Reshaping a minibinder for an Actinoplanes methyltransferase

The starting design is a helical, 74-residue minibinder set against a SAM-dependent methyltransferase from Actinoplanes. All structures and binding effects here are computational predictions, not measured in a laboratory.

Target sequence: MEYYSLLPTMGEPEIVHAAVPGGASVLELGCGTGRILRPLAALGHRVHGVDESPAMLERMGGLPATLARLQDVRLDRTFDVVLLASTTLNGEPSLRRAFLATCRHHVDPGGLVVFQQNAPAWFDAVTESSAEIAGIRRVVRSALRHGDRVDLVVDYHVGDRTWTHEFPRYAITSRELARNLREAGLRFDGYLTEDRSWFTARPV

Starting binder: MTVDEKIAKSEELLKKMKGSPEDIELAKQLLKTSKQLREMIKELKKAGKKEPVLLIEEIINQQYYAFKLIVRRR

Predicted complex (target, then binder):
């Protein structure tokens, strides 16, 4: 349905497009099925995705992709733009540092790294909830805060099928972010959105 | 800002927008989508469904950020 197809994105491709030059080469680390990259390709960008899941990459529909873990991938090229979205940054801190090193490896010297993190306010607001849209019911069954970490249990219901995903999200202070970026050879460039969920960094 | 305020501000910004035809069309599509989502909110509120409304409001908020960035794009 046209209506359903409009709901899969929350403006992510447009945010990235607005932040970067036209016709940019774009690498997305953790591209999944190409949900962000496909609209970017349609807007004239030259895209490449990396994901560790063969099942996700099967759904890329011919977009260029590499099967690899994000911490491991080292392509023999660099890009105008490196994208780390879908709040991948808010996972385990040691993986975050490794992912930042991968970002640094692949960004051109004059290029840009674009990040999507959990907005800081999300950590204050996240709680048990349930919502249904387009036949998919998403239930946050628990959200337990432990310092800078929230442990989530999320159920997804489609028809009579259910999947459960358990994962942590880590809040990242501005000081910690600056330190993680610096250690990776990056410097904070600026926030793109008022809620601070989108920001950029540049290689040093 | 409320959903209605974001849409009203978006309409104001679109009237003044200068940019490529492609970026103008993107801004129009983002605004059209937000208006469609606002209509969905009205129906969900009539049905007493609070949590789907909150989800859709967040989608509109993120689309509003995208809209503002596209309008300012060089």
């Amino acid at each position: 349905m046209e209506y359903y197809s409009l709901l899969p994105t929350m403006g992510e491709p447009e945010i990235v497009h607005a932040a970067v030059p036209g016709g940019a080469s774009v690498l997305e680390l953790g591209c999944g099925t190409g949900r962000i990259l496909r609209p970017l390709a349609a807007l004239g960008h030259r895209v490449h995705g990396v994901d560790e899941s063969p099942a996700m990459l099967e759904r890329m529909g011919g977009l260029p992709a590499t099967l690899a873990r994000l911490q491991d991938v080292r392509l023999d090229r660099t890009f105008d733009v490196v994208l780390l979205a879908s709040t991948t940054l808010n996972g385990e801190p040691s993986l975050r540092r490794a992912f930042l090193a991968t970002c640094r490896h692949h960004v051109d010297p004059g290029g840009l790294v674009v990040f999507q993190q959990n907005a800081p306010a999300w950590f204050d607001a996240v709680t048990e909830s349930s919502a249904e849209i387009a036949g998919i019911r998403r239930v946050v069954r628990s959200a337990l805060r432990h310092g800078d970490r929230v442990d989530l249990v999320v159920d997804y219901h489609v028809g009579d099928r259910t999947w459960t995903h358990e994962f942590p999200r880590y809040a990242i202070t501005s000081r910690e972010l600056a330190r993680n970026l610096r250690e990776a050879g990056l410097r904070f460039d600026g926030y793109l959105t008022e809620d601070r969920s989108w920001f950029t960094a540049r290689p040093v | 800002m409320t959903v209605d305020e974001k849409i009203a501000k978006s309409e104001e910004l679109l009237k003044k927008m200068k940019g490529s035809p492609e970026d103008i069309e993107l801004a129009k599509q983002l605004l059209k989508t937000s208006k469609q989502l606002r209509e969905m909110i009205k129906e969900l509120k009539k049905a007493g469904k609070k949590e789907p409304v909150l989800l859709i409001e967040e989608i509109i908020n993120q689309q509003y950020y995208a809209f503002k960035l596209i309008v300012r794009r060089r």

The binder's third helix runs from target residues S130–I133, past M10 and I15, to the L192–D195 loop. Its second helix and tail meet the target helix bearing E14, H17 and A18. Each mutant is compared with the parent sequence, the best design so far. Swaps are always in the binder, and target residues are marked as such.

1. Problem: E51 lies against target S130 and A131, K68 forms a salt bridge with target E194, and I70 touches target E14 and A18. What do E51D, K68R and I70E do? Solution: Computed binding goes down sharply, with no reliable placement. Glutamate at 70 may be repelled by target E14, though the swaps cannot be separated.

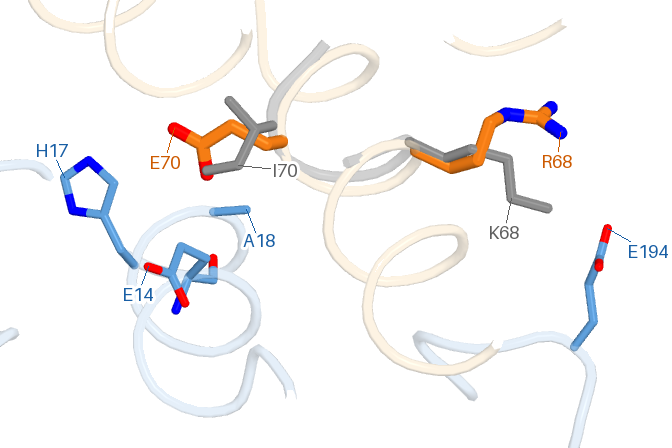
I70E and K68R on the parent's pose near target E14, A18 and E194, with old side chains gray, new ones orange and target residues blue. Each close-up shows one of several predicted models, with close polar atoms joined by dashes; the text goes by what most predictions agree on, which may be fewer bonds.

2. Problem: L26 rests on target E14 and L43, and Y65 on target T193–D195. How does L26D with Y65S fare? Solution: The predicted loss is large and the pose uncertain. Both swaps shrink a contact surface, and aspartate probably suits neither an acidic nor a greasy neighbor.

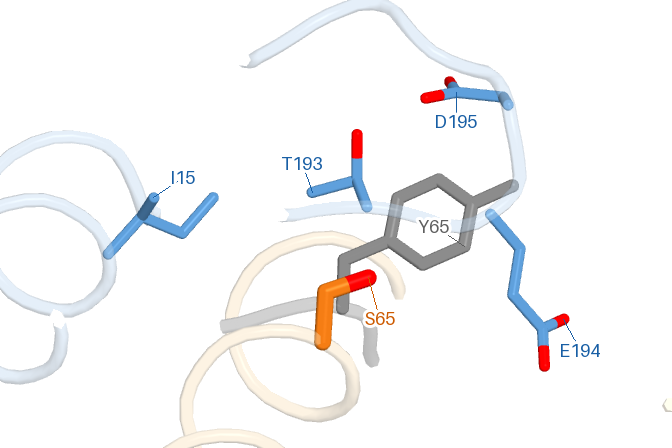
Y65S beside target I15 and T193–D195.

3. Problem: E51 meets target S130 and A131, while R73 hydrogen-bonds to the backbone of target H17 and V20. What follows from E51V and R73E? Solution: Predicted affinity decreases steeply, and no dependable pose emerges. Glutamate cannot donate hydrogen bonds to backbone carbonyls, a plausible contributor.

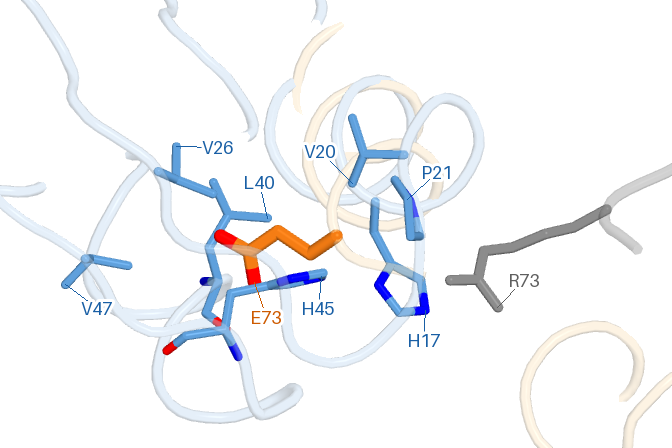
R73E on the parent's pose near target H17, V20 and P21.

4. Problem: L30 touches target E14, and I59 touches target M10. What about L30E with I59A? Solution: The mutant badly underperforms in silico, leaving its position unclear. It may suffer from pairing like charges at 30, uncovering the methionine, or both.

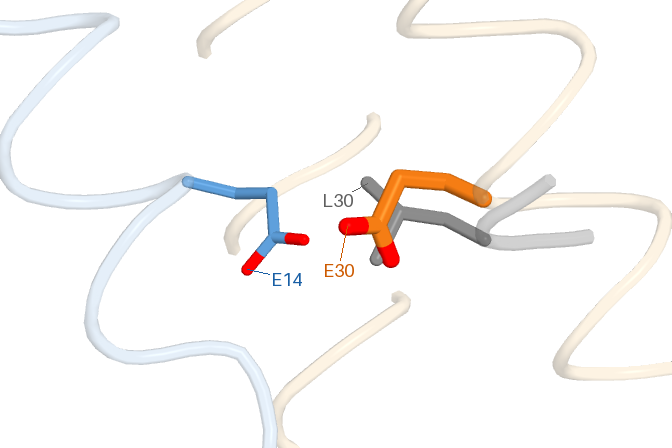
L30E beside target E14.

5. Problem: Y65 lines target T193–D195, L69 contacts target I15 and L192, and R73 bonds to the target backbone. How do Y65F, L69N and R73M compare? Solution: The predicted effect is strongly negative, with no trustworthy pose. Asparagine presumably fits poorly between hydrophobic residues, and the other swaps remove hydrogen-bond donors.

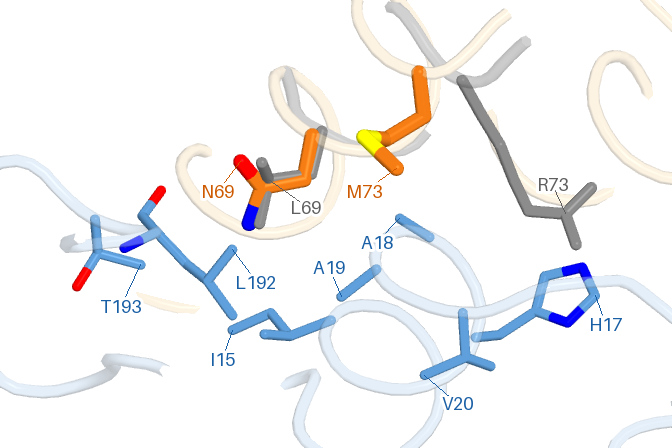
R73M and L69N on the parent's pose near target I15, H17, V20 and L192.

6. Problem: E51 sits by target S130 and A131, and I59 by target M10. What comes of E51I and I59R? Solution: Computed binding goes down a long way. I51 keeps only target A131, while R59 reaches target L7 and M10. Placing a charge against these nonpolar residues is probably costly.

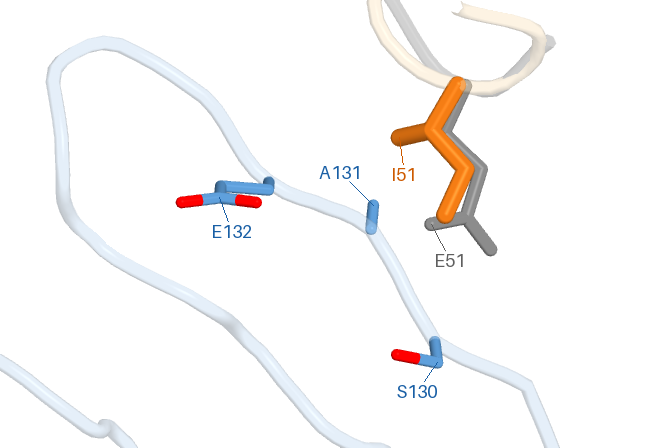
E51I near target S130–E132, with the old binder laid onto the new pose.

7. Problem: D23 hydrogen-bonds to target H17, E51 meets target S130 and A131, and L55 covers target I133. Where do D23Q, E51N and L55T lead? Solution: They bring a large predicted loss and an unresolved pose. Threonine may be too short and polar to cover the isoleucine.

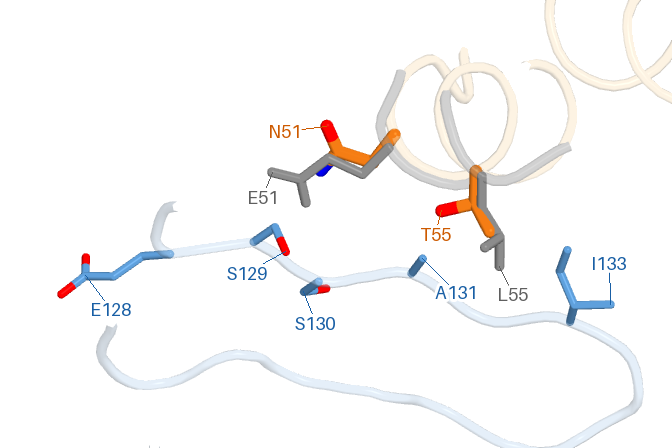
E51N and L55T on the parent's pose near target S130, A131 and I133.

8. Problem: Y65 lies along target T193–D195, and R73 bonds to target H17 and V20. What is the effect of Y65F with R73D? Solution: Predicted affinity decreases greatly, and the binder cannot be placed reliably. Every swap at 73 so far removes its positive donor group, which may matter, although none comes alone.

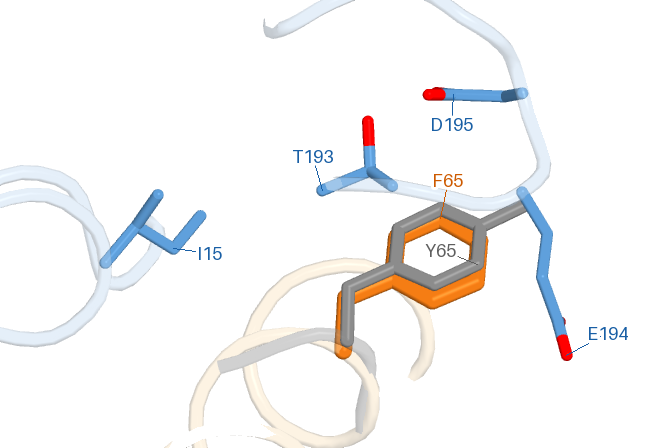
Y65F beside target I15 and T193–D195.

9. Problem: L55 contacts target I133, K68 pairs with target E194, and I70 meets target E14 and A18. How do L55F, K68R and I70T perform? Solution: The mutant underperforms in silico by a wide margin. F55 adds target M10, but R68 finds no stable partner and T70 only grazes target A18. Binder Q62 also loses its hydrogen bond to target D195. These losses likely outweigh the added packing.

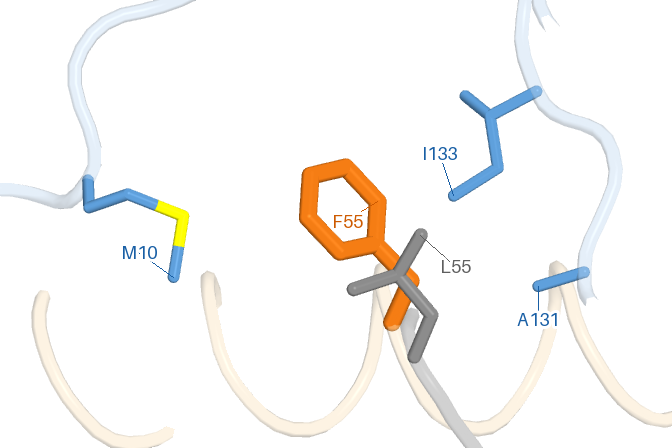
L55F among target M10, A131 and I133.

10. Problem: E51 touches target S130 and A131, and L55 touches target I133. What happens with E51D and L55M? Solution: Computed binding goes up sharply, and this becomes the parent sequence. D51 adds target S129 and hydrogen-bonds to the backbone of target S130, while M55 spans target A131 and I133. The shorter acid and flexible methionine may fit this strand more closely. E51D also appears in mutant 1, so it guarantees no gain.

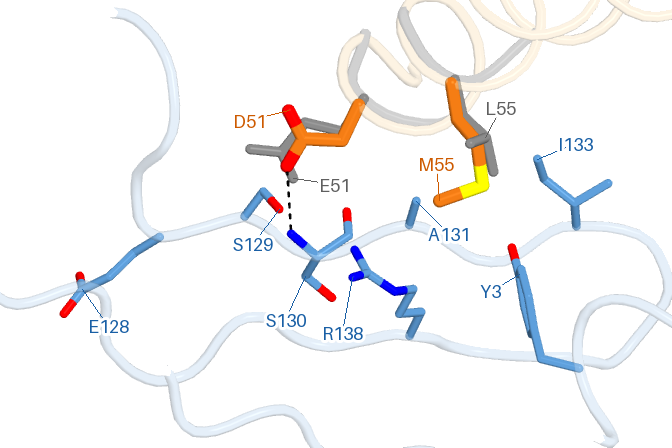
E51D and L55M beside target S129–A131 and I133.

11. Problem: L26 contacts target E14 and L43, while Q63 touches target M10 and bonds to the backbone of target T9. What do L26F and Q63Y change? Solution: The predicted effect is positive, and both swaps carry forward. F26 adds target H17, and Y63 lies over target G11 and E14. The pose shifts, moving D51's backbone bond to target E132 and bringing M55 and E58 onto target M10. The broad rings plausibly cover more surface, especially over glycine, which has no side chain.

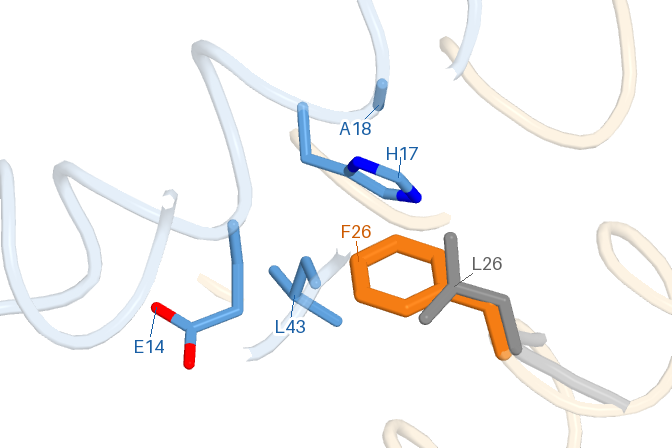
L26F near target E14, H17 and L43, with the old binder laid onto the new pose.

12. Problem: F26 touches target E14, H17 and L43, and M55 touches target M10 and I133. How does F26I with M55L rank? Solution: Predicted affinity decreases. The pose shifts, I26 misses target H17 and L55 misses target M10. Binder D23 regains its bond to target H17, apparently too little to offset the shorter reach of both side chains.

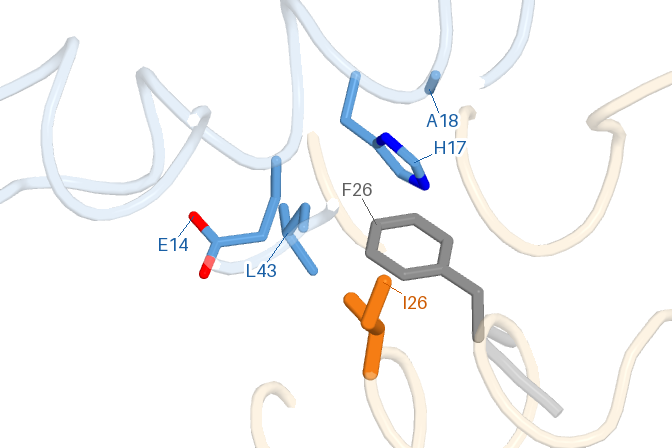
F26I near target E14, H17 and L43.

13. Problem: F26 meets target E14, H17 and L43, Y63 covers target G11 and E14, and Y65 spans target I15 and T193–D195. What results from F26M, Y63F and Y65F? Solution: The predicted loss is large. M26 keeps the same partners, but F63 trades target E14 for M10, and F65 loses target I15. Binder M55, E58 and Q62 all leave target M10. The tyrosine hydroxyls may help seat the helix, though the contacts do not establish this.

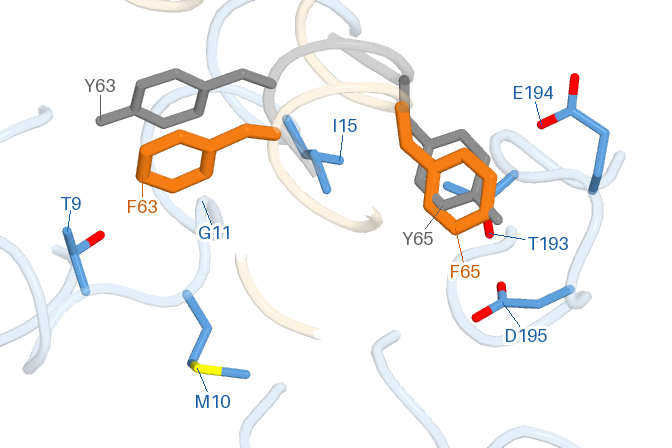
Y63F and Y65F near target M10, G11, I15 and T193–D195.

14. Problem: L30 touches target E14, and Y63 touches target G11 and E14. What do L30G and Y63H yield? Solution: Computed binding goes down heavily, with no credible pose. Both swaps reduce the bulk available to cover target E14, and glycine may also loosen the binder's helix.

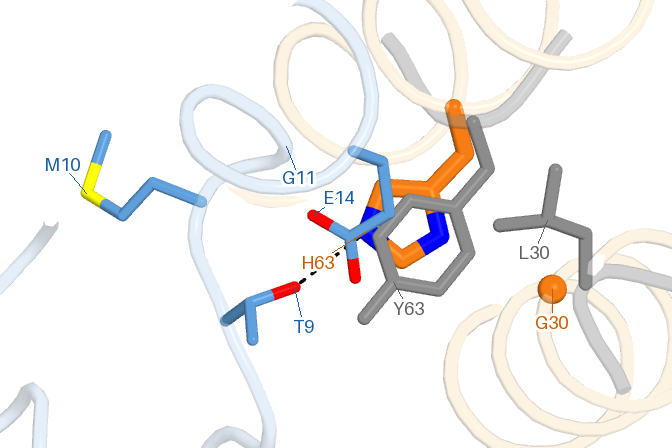
Y63H and L30G near target G11 and E14.

15. Problem: K49 has no lasting target contact, E58 touches target M10, and R73 bonds to the backbone of target H17 and V20. How do K49E, E58Y and R73K fare? Solution: The mutant outperforms in silico and becomes the parent sequence. E49 stays uninvolved, Y58 rests on target M10, K73 keeps the bond to target V20, and Y63 gains one to target T9. Tyrosine probably suits methionine better than glutamate does, while lysine preserves a positive donor. No single swap can claim the credit.

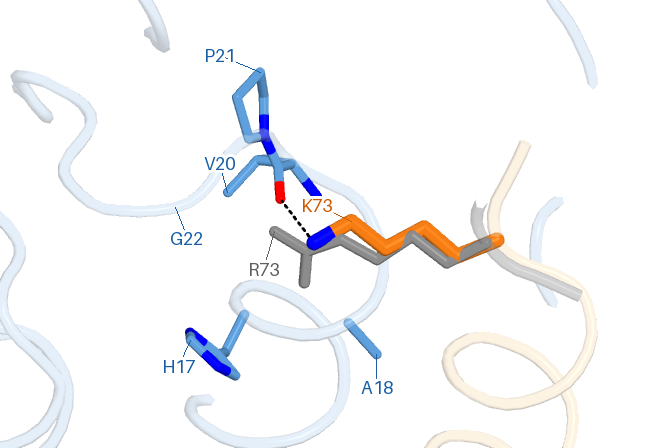
R73K near target H17, V20 and P21.

16. Problem: L37 rests on target P8, and L44 just brushes target Y3. What is the result of L37V and L44D? Solution: The predicted effect is strongly negative. V37 moves to target L7 and D44 meets target Y3, while D51 loses its bond to target E132 and, with P52, leaves target I133. Replacing the leucines may disturb the packing that positions the start of the third helix.

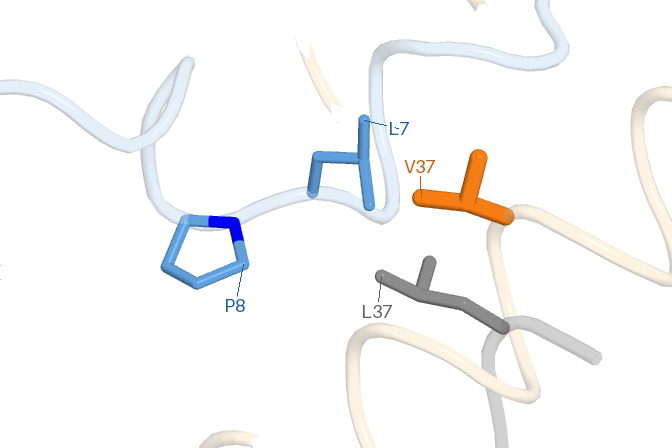
L37V beside target L7 and P8.

The best design is mutant 15, which carries L26F, K49E, E51D, L55M, E58Y, Q63Y and R73K. It far outperforms the start in silico, and its interface is modelled with confidence.

Final binder: MTVDEKIAKSEELLKKMKGSPEDIEFAKQLLKTSKQLREMIKELKKAGEKDPVLMIEYIINQYYYAFKLIVRKR

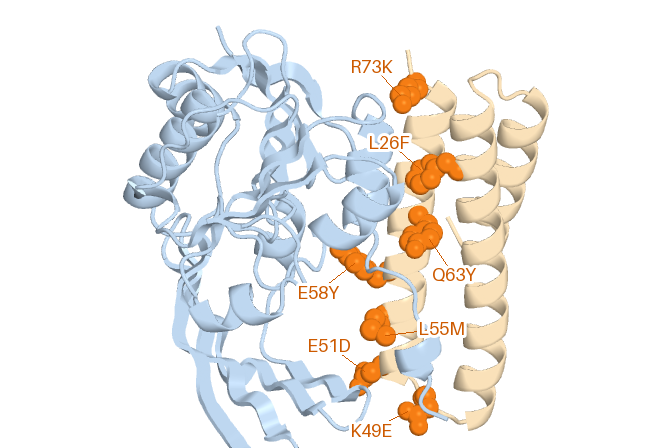
The final complex, with the target pale blue, the binder pale orange and side chains that differ from the start as orange spheres.

What does this target want? Since swaps always come in groups, individual preferences are inferences. The predictions favor nonpolar cover for target L7, P8, M10 and I133, supplied by binder L37, M55, I56, Y58 and I59. They favor rings at binder positions 26 and 63 around target G11, E14 and H17, with tyrosine at 63 adding hydrogen bonds. Binder L30, Y65, A66, L69 and I70 extend the packing across target E14, I15, A18 and L192–D195.

The favored polar anchors are binder D51 at the target strand's backbone, K68 opposite target E194, and a positive donor at 73 for the backbone of target V20. The predictions argue against acids at binder positions 26, 30, 70 and 73, small or polar replacements for the hydrophobic contacts, and dropping either tyrosine hydroxyl at 63 or 65.